Mutating a minibinder against a Xenorhabdus DUF7823 protein

The target, a DUF7823 domain-containing protein from Xenorhabdus, had this sequence: MASLGPTQEDLIACDWKILLLPAPYWMSFDLKIGLPHDRYDNIGTLSNFQNKTTIKEIVGFVCGLMTPGLGSFNLMLIVSCDEDHCQKTVELLSKEFYVTVDNRTYKLNVSDILLPLKVNGTTITVVYDNNSHGKEYSASEAINVCSILKDNIGKTKHFRFGWYDK

The 74-residue binder began as: MTEFEKELERLRAFIEEMIEAFKKLSKEEKIEYTSFQERFFRTFIDVAPEEEKEGYRKLADETIKKMKESIEKS

A model of the two together, with the target as the first chain:
Amino acid sequence: MASLGPTQEDLIACDWKILLLPAPYWMSFDLKIGLPHDRYDNIGTLSNFQNKTTIKEIVGFVCGLMTPGLGSFNLMLIVSCDEDHCQKTVELLSKEFYVTVDNRTYKLNVSDILLPLKVNGTTITVVYDNNSHGKEYSASEAINVCSILKDNIGKTKHFRFGWYDK
Amino acid sequence: MTEFEKELERLRAFIEEMIEAFKKLSKEEKIEYTSFQERFFRTFIDVAPEEEKEGYRKLADETIKKMKESIEKS
Repeated sequence: MASLGPTQEDLIACDWKILLLPAPYWMSFDLKIGLPHDRYDNIGTLSNFQNKTTIKEIVGFVCGLMTPGLGSFNLMLIVSCDEDHCQKTVELLSKEFYVTVDNRTYKLNVSDILLPLKVNGTTITVVYDNNSHGKEYSASEAINVCSILKDNIGKTKHFRFGWYDK
Repeated sequence: MTEFEKELERLRAFIEEMIEAFKKLSKEEKIEYTSFQERFFRTFIDVAPEEEKEGYRKLADETIKKMKESIEKS
């Protein structure tokens, strides 16, 4: 007779577990979000950089939409590495990826559609997306990384990136 | 066929599906989406290895042309 959905405690426990298991590979920074139409759209000025990865620099990241009307998005991340760390950096970027901004954490996957990893000298480009293959997301019901970047040009936001072993 | 050529074929197939979904959008949504896709393609081409740039550029140009034609018909 009575229907029992997930309790509030179940949802809080899920969020708590994510917060209690810090990524073994992570970085954090403040980003003063740049204007669109610069070289790497939605990149700005990084400060207060902390880094526990083989990445040398974040060259930029660009946000885009994947499939119209489904609320999906992608994030192109462009990084540099020292020559002797590039293989380890490719391995890092291929892991499960999480972005935390505005107290929200987004899980993204290496895209299997948009040519996910490109190595060009010591520059590595990866595309992540939130594609759930057939799942529908309403863009009007969710705040995502793309909307945060679009809506906060000129403002400073704190970002945390994390990578987890699969 | 090279790995790059295989990648272009997968991307073309995805773009064909995306175009069909794109055609169902309102004119305002089409304009906004096209703007996002142009910026993404531009950046992706800019960071790609030199030998791959022409292949991506041709596919991007074809895609943007189709999107703009759909906007004009809306």

The site comprised target strands bearing Met76, Lys118 and Val127, loops around Tyr40, Leu65 and Leu114, and Lys150 on a helix. The binder presented three helices to it. All structures and effects on binding were a model's estimates, not measurements. Each round mutated the incumbent, the best design up to that point.

Round 1 introduced L11R and F14E, and predicted recognition of the target was far poorer. In the binder's first helix, Leu11 had rested on target Leu114, and Phe14 on target Met66, Ile113 and Leu114. The variant could not be placed reliably, perhaps because charges suited this hydrophobic patch badly.

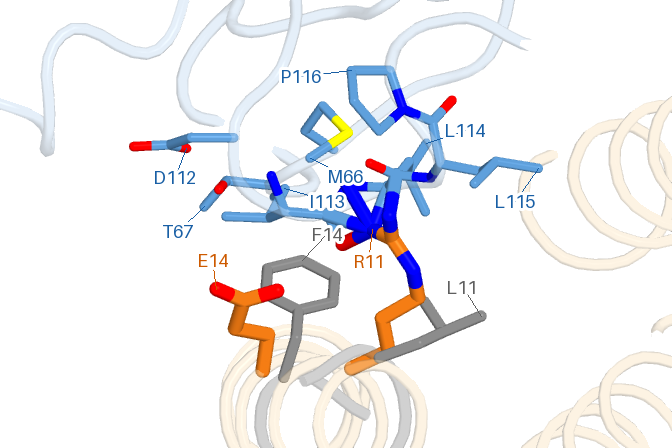
L11R and F14E near target Met66, Ile113 and Leu114, with old side chains gray, new ones orange and target residues blue. Dashes in these pictures mark polar contacts in a single prediction; a bond that most other predictions lack is treated as absent in the text.

With R10F applied in round 2, predicted binding was reduced. Arg10, in the binder's first helix, had only grazed target Leu115, whereas phenylalanine lay against target Asp112 and Ile113. Elsewhere, binder Asp46 lost its salt bridge to target Arg39, which may have outweighed the new packing.

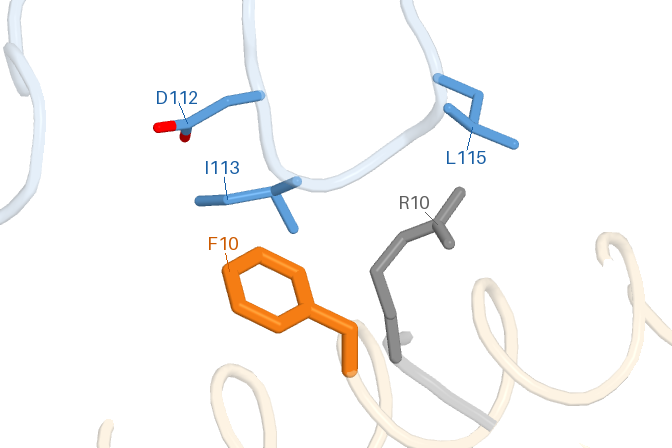
R10F near target Asp112, Ile113 and Leu115.

Round 3 assessed E7K with L11I, and the computed verdict was detrimental. Glu7, in the binder's first helix, had touched target Leu115 and formed a salt bridge with target Lys118. No dependable pose emerged. Repulsion between lysines was a plausible cause, although the change at binder position 11, beside target Leu114, could have contributed.

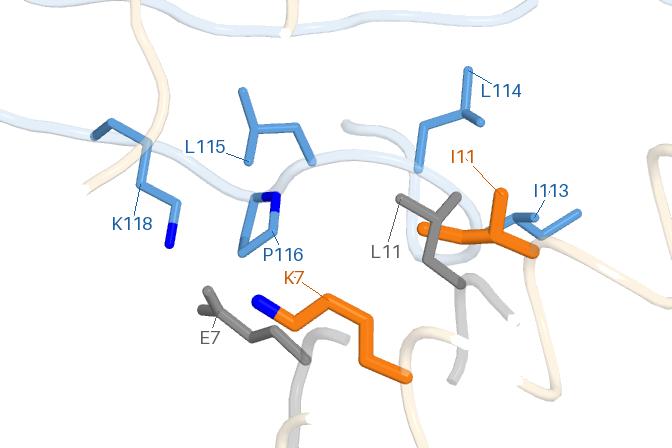
E7K and L11I near target Leu114, Leu115 and Lys118.

In the M18V and Y56D variant of round 4, modelled recognition was poorer. Binder Met18, in the first helix, had reached target Pro68, and binder Tyr56, in the third, had hydrogen-bonded to target Lys118. The shorter replacements may have lacked that reach, but their placement was uncertain.

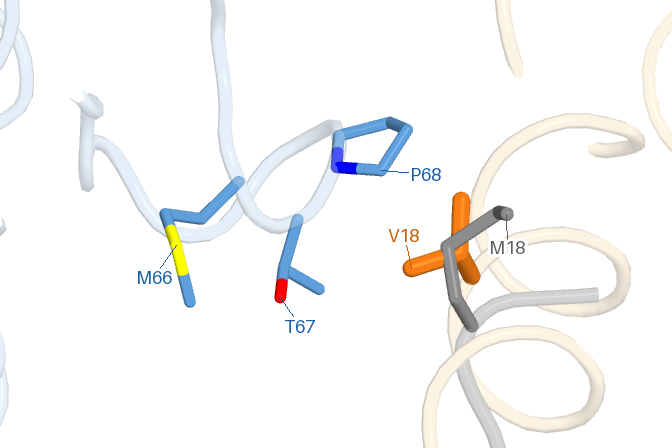
M18V near target Met66, Thr67 and Pro68.

With E52I applied in round 5, binding was predicted to fall sharply. Glu52, in the binder's third helix, had formed a salt bridge with target Lys118, and without it the model found no convincing arrangement. A bulky, wholly nonpolar side chain may have been a poor neighbour for that charge.

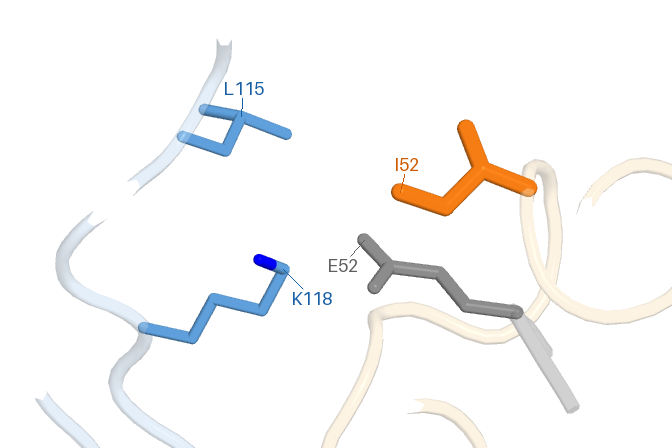
E52I near target Leu115 and Lys118.

Round 6 paired P49L with Y56D, and the predicted effect was strongly detrimental. Binder Pro49 had met target Asn120 from the loop after the second helix. Removing proline may have loosened that loop, while binder Tyr56 and its hydrogen bond to target Lys118 were again removed. The complex was too uncertain to show which mattered.

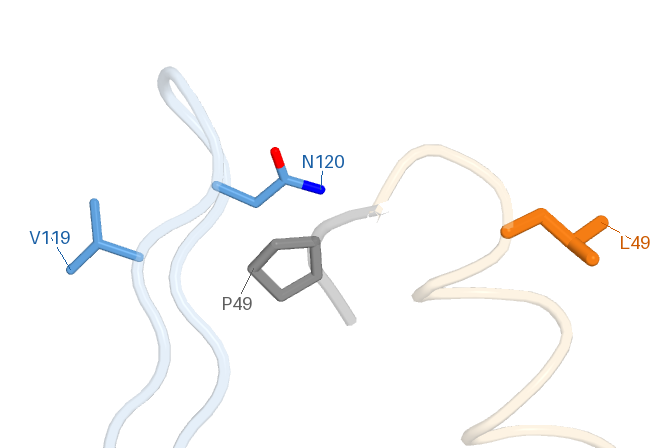
P49L, laid onto the earlier design's pose, near target Val119 and Asn120.

In the F36E variant of round 7, predicted recognition was better. Phe36, in the binder's second helix, had leaned on target Leu65, whereas glutamate formed a salt bridge with target Lys150. Complementing that charge was apparently worth more than the hydrophobic contact. This variant became the incumbent.

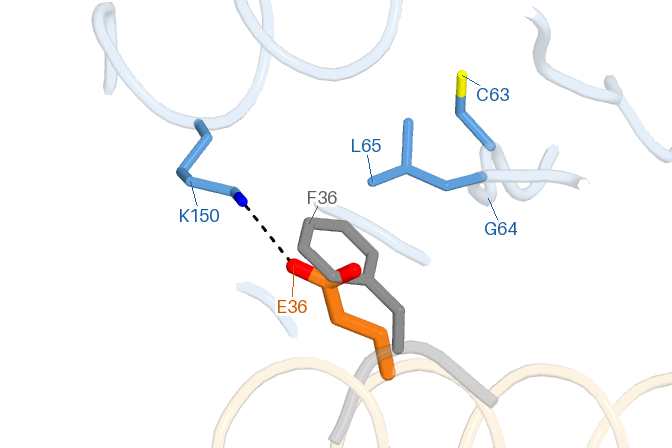
F36E near target Leu65 and Lys150.

With E7V and F40L applied in round 8, modelled binding was greatly reduced. Binder Glu7 had paired with target Lys118, and Phe40, in the binder's second helix, had covered target Asn74, Met76 and Val127. Valine removed the charge and leucine the aromatic ring, and no trustworthy pose remained to separate their effects.

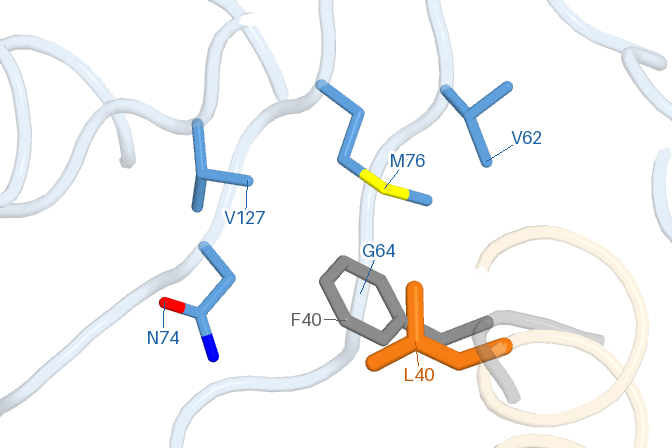
F40L near target Asn74, Met76 and Val127.

Round 9 tested L11M, and the computed verdict was inconsequential. Binder Met11 rested on target Leu114 as leucine had, consistent with their similar size and hydrophobicity. The incumbent was retained.

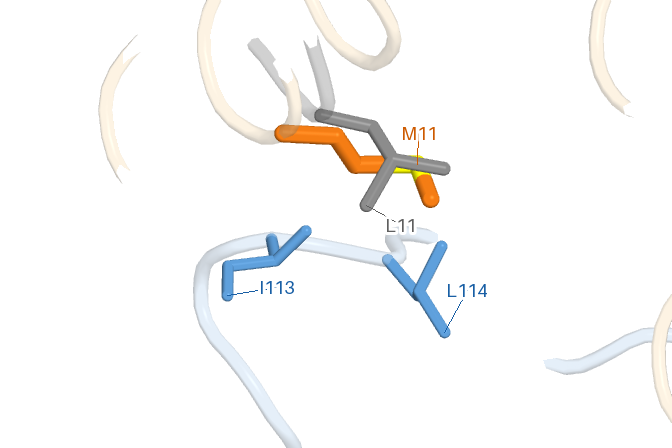
L11M near target Ile113 and Leu114.

In the F44H and E52Y variant of round 10, predicted recognition was much poorer. Phe44, in the binder's second helix, had spanned target Met76, Lys118 and Thr125, but histidine kept only Met76. Binder Tyr52 packed against target Leu115 and Lys118 without the former salt bridge. Binder Phe40 and Thr43 also lost packing, despite small gains elsewhere. A polar ring on the hydrophobic strands, a bulky one beside the lysine, or both could have been responsible.

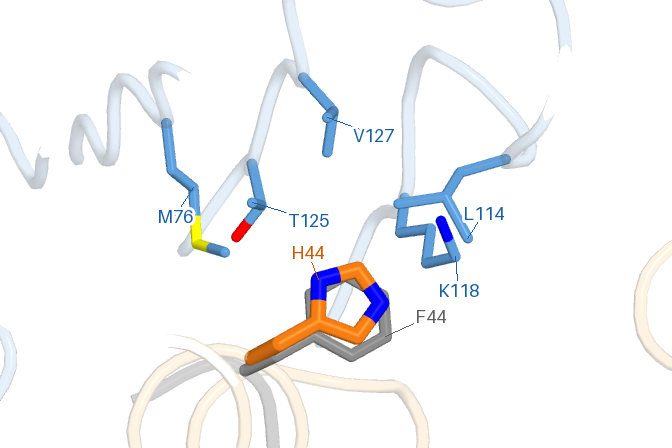
F44H near target Met76, Lys118 and Thr125.

With E32R and A48D applied in round 11, binding was expected to be reduced. In the binder's second helix, Arg32 replaced a salt bridge to target Lys150 with a close approach of like charges. In the binder's loop, Ala48 had scarcely reached target Asn120, and Asp48 gained a backbone hydrogen bond to it. Repulsion was the likelier culprit, though neither mutation was tested alone.

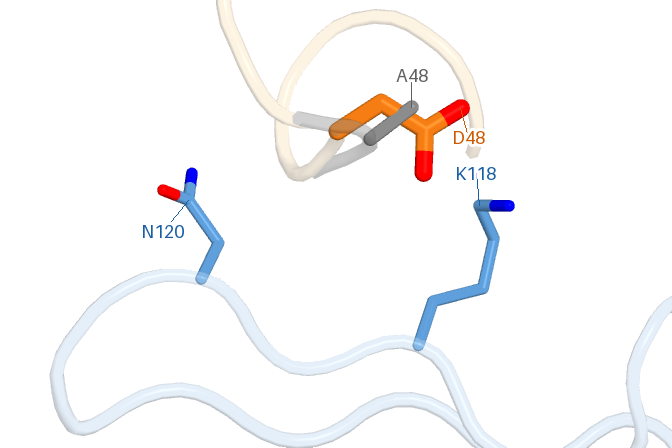
A48D near target Lys118 and Asn120.

Round 12 combined F40L with R42Q, and the predicted effect was negligible. Binder Leu40 touched target Gly64 in place of Asn74, Met76 and Val127, while nearby Gln42 gave up the arginine's contact with target Asp38. The incumbent stood. That leucine was tolerated here pointed to E7V, alone or in combination, as the difficulty in round 8.

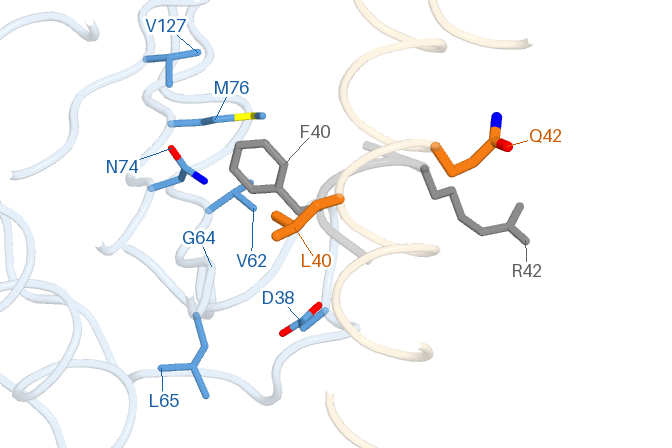
F40L and R42Q near target Asp38, Gly64, Met76 and Val127.

In the L11T variant of round 13, modelled recognition was intact. Binder Thr11 exchanged packing on target Leu114 for a hydrogen bond to the backbone of target Ile113. The trade appeared even, suggesting that this position could accept a small polar residue. The incumbent was kept.

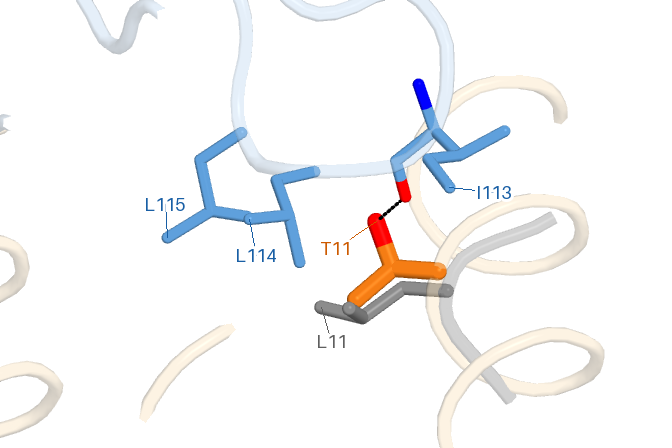
L11T near target Ile113 and Leu114.

With E17I and F40N applied in round 14, predicted binding was severely reduced, and the pose was unresolved. Glu17, in the binder's first helix, had merely brushed target Lys135, whereas binder Phe40 had covered target Asn74, Met76 and Val127. Asparagine may have been too polar where leucine had served, but an effect of E17I could not be excluded.

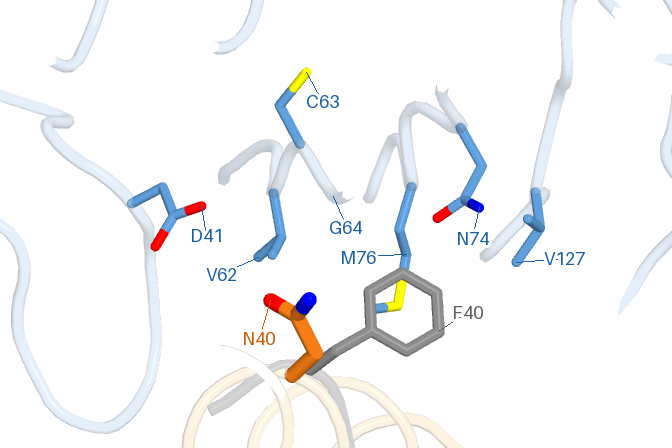
F40N, laid onto the earlier design's pose, near target Asn74, Met76 and Val127.

Round 15 assessed E17K with A48V, and the computed verdict was beneficial. Binder Lys17 made no lasting target contact. Binder Val48 packed against target Lys118 and made a backbone hydrogen bond to target Asn120, although binder Leu11 and Phe44 lost some packing. Aspartate had also made such a bond, so valine's nonpolar contact was a plausible, unproven source of the gain. Both mutations entered the incumbent.

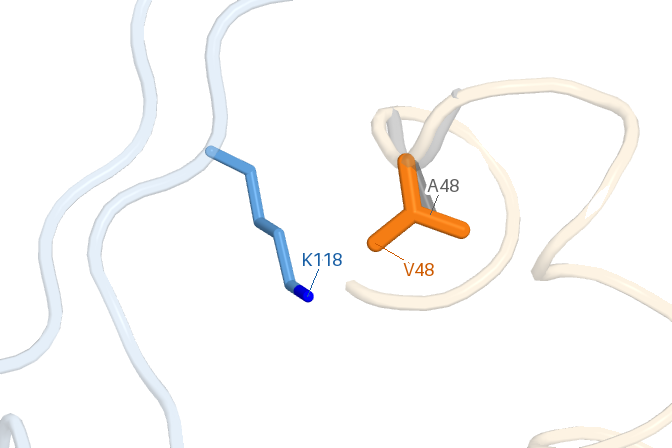
A48V beside target Lys118.

In the Y33M and P49F variant of round 16, predicted recognition was far poorer. Tyr33, in the binder's second helix, had lain against target Leu65 and Pro68, and binder Pro49 had skirted target Lys118, Val119 and Asn120. No reliable complex formed. Losing the ring at position 33 or the loop's rigid proline could each have explained it.

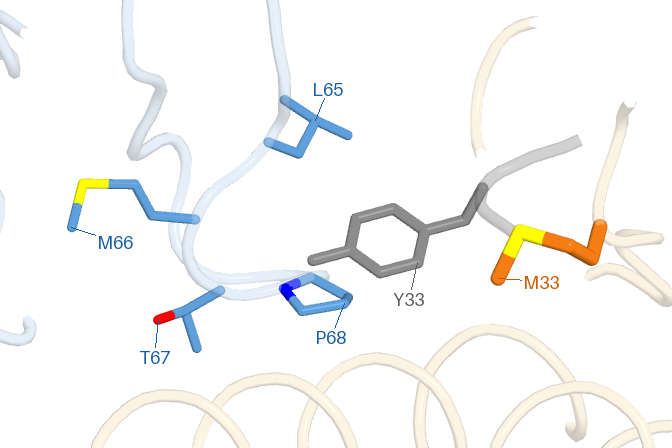
Y33M, laid onto the earlier design's pose, near target Leu65 and Pro68.

With F44V and E52T applied in round 17, modelled binding was maintained, and the incumbent remained. Binder Val44 kept target Leu115 but lost Met76, Lys118 and Val127, and binder Thr52 abandoned the salt bridge to target Lys118. Binder Leu11 and Tyr56 gained packing while Phe40 and Thr43 lost some. The contacts did not fully explain this tolerance, but the salt bridge was evidently dispensable in this setting.

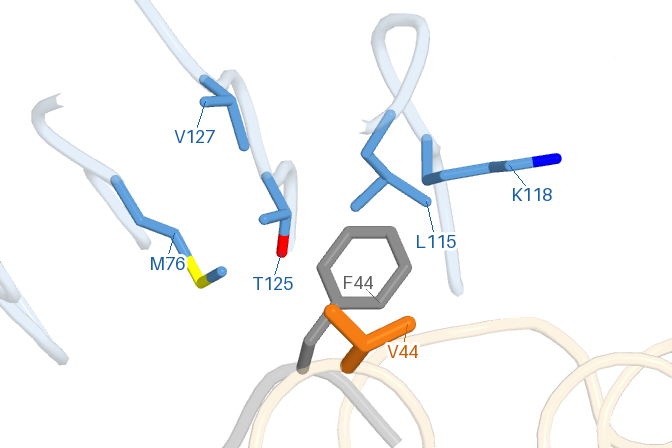
F44V near target Met76, Leu115, Lys118 and Val127.

Round 18 tested L11Y, and the predicted verdict was detrimental. Binder Leu11 had by now settled on target Leu115, whereas tyrosine lay on Leu114. Binder Phe44 lost target Val127, and binder Tyr56 lost its hydrogen bond to target Lys118, suggesting that the larger ring disturbed the wider fit.

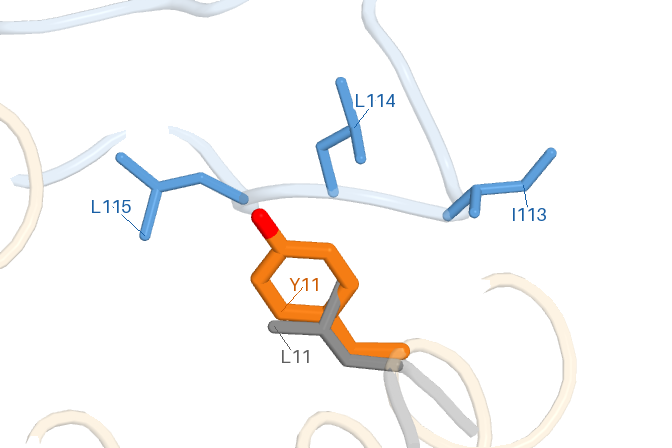
L11Y near target Leu114 and Leu115.

In the Y33H and I45A variant of round 19, predicted recognition was better. Binder His33 kept target Leu65 but released Pro68, while position 45, in the same helix, had no persistent target contact before or after. Binder Leu11 and Phe14 gained target Phe73, and binder Met18 gained target Leu70. Contacts with target Met66, Asn74 and Arg39 were lost. This repacking may have produced the gain, which neither mutation could claim alone. Both were kept.

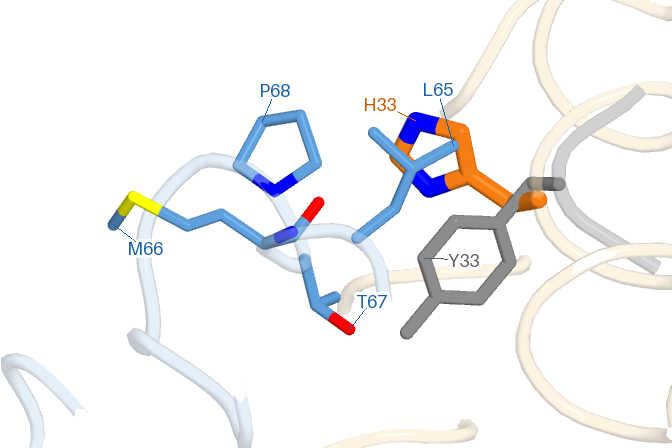
Y33H near target Leu65 and Pro68.

That last incumbent was the best design overall. Carrying E17K, Y33H, F36E, I45A and A48V, it had a confidently modelled interface and was predicted to be far better than the start.

Its sequence was: MTEFEKELERLRAFIEKMIEAFKKLSKEEKIEHTSEQERFFRTFADVVPEEEKEGYRKLADETIKKMKESIEKS

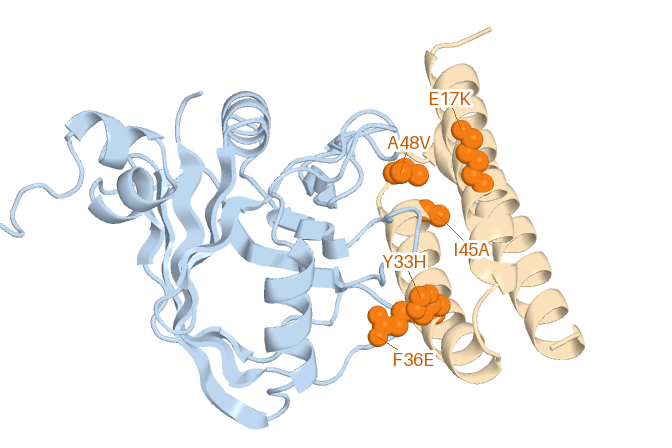
The final complex, with the target pale blue, the binder pale orange and side chains that differ from the start as orange spheres.

The predictions favored a hydrophobic interface flanked by acids. Binder Leu11, Phe14 and Met18 covered the target loops around Leu70, Phe73 and Leu114, with position 11 accepting methionine or threonine but not tyrosine. Binder Phe40, Phe44 and Val47 covered the target strands around Met76, Thr125 and Val127. Smaller nonpolar residues were tolerated at 40 and 44 in some pairings, whereas polar ones appeared only in much poorer variants. The best design also placed histidine at 33 against target Leu65, and valine at 48 against target Lys118.

Among charges, the predictions favored binder Glu36 opposite target Lys150, and Glu7 and Glu52 around target Lys118, although threonine served at 52 alongside F44V. They argued against bulky hydrophobic residues at 52 and phenylalanine at 10. On the weaker evidence of paired mutations, they also discouraged positive charges facing either target lysine, charges at binder positions 11 and 14, and replacing binder Pro49 or Tyr56.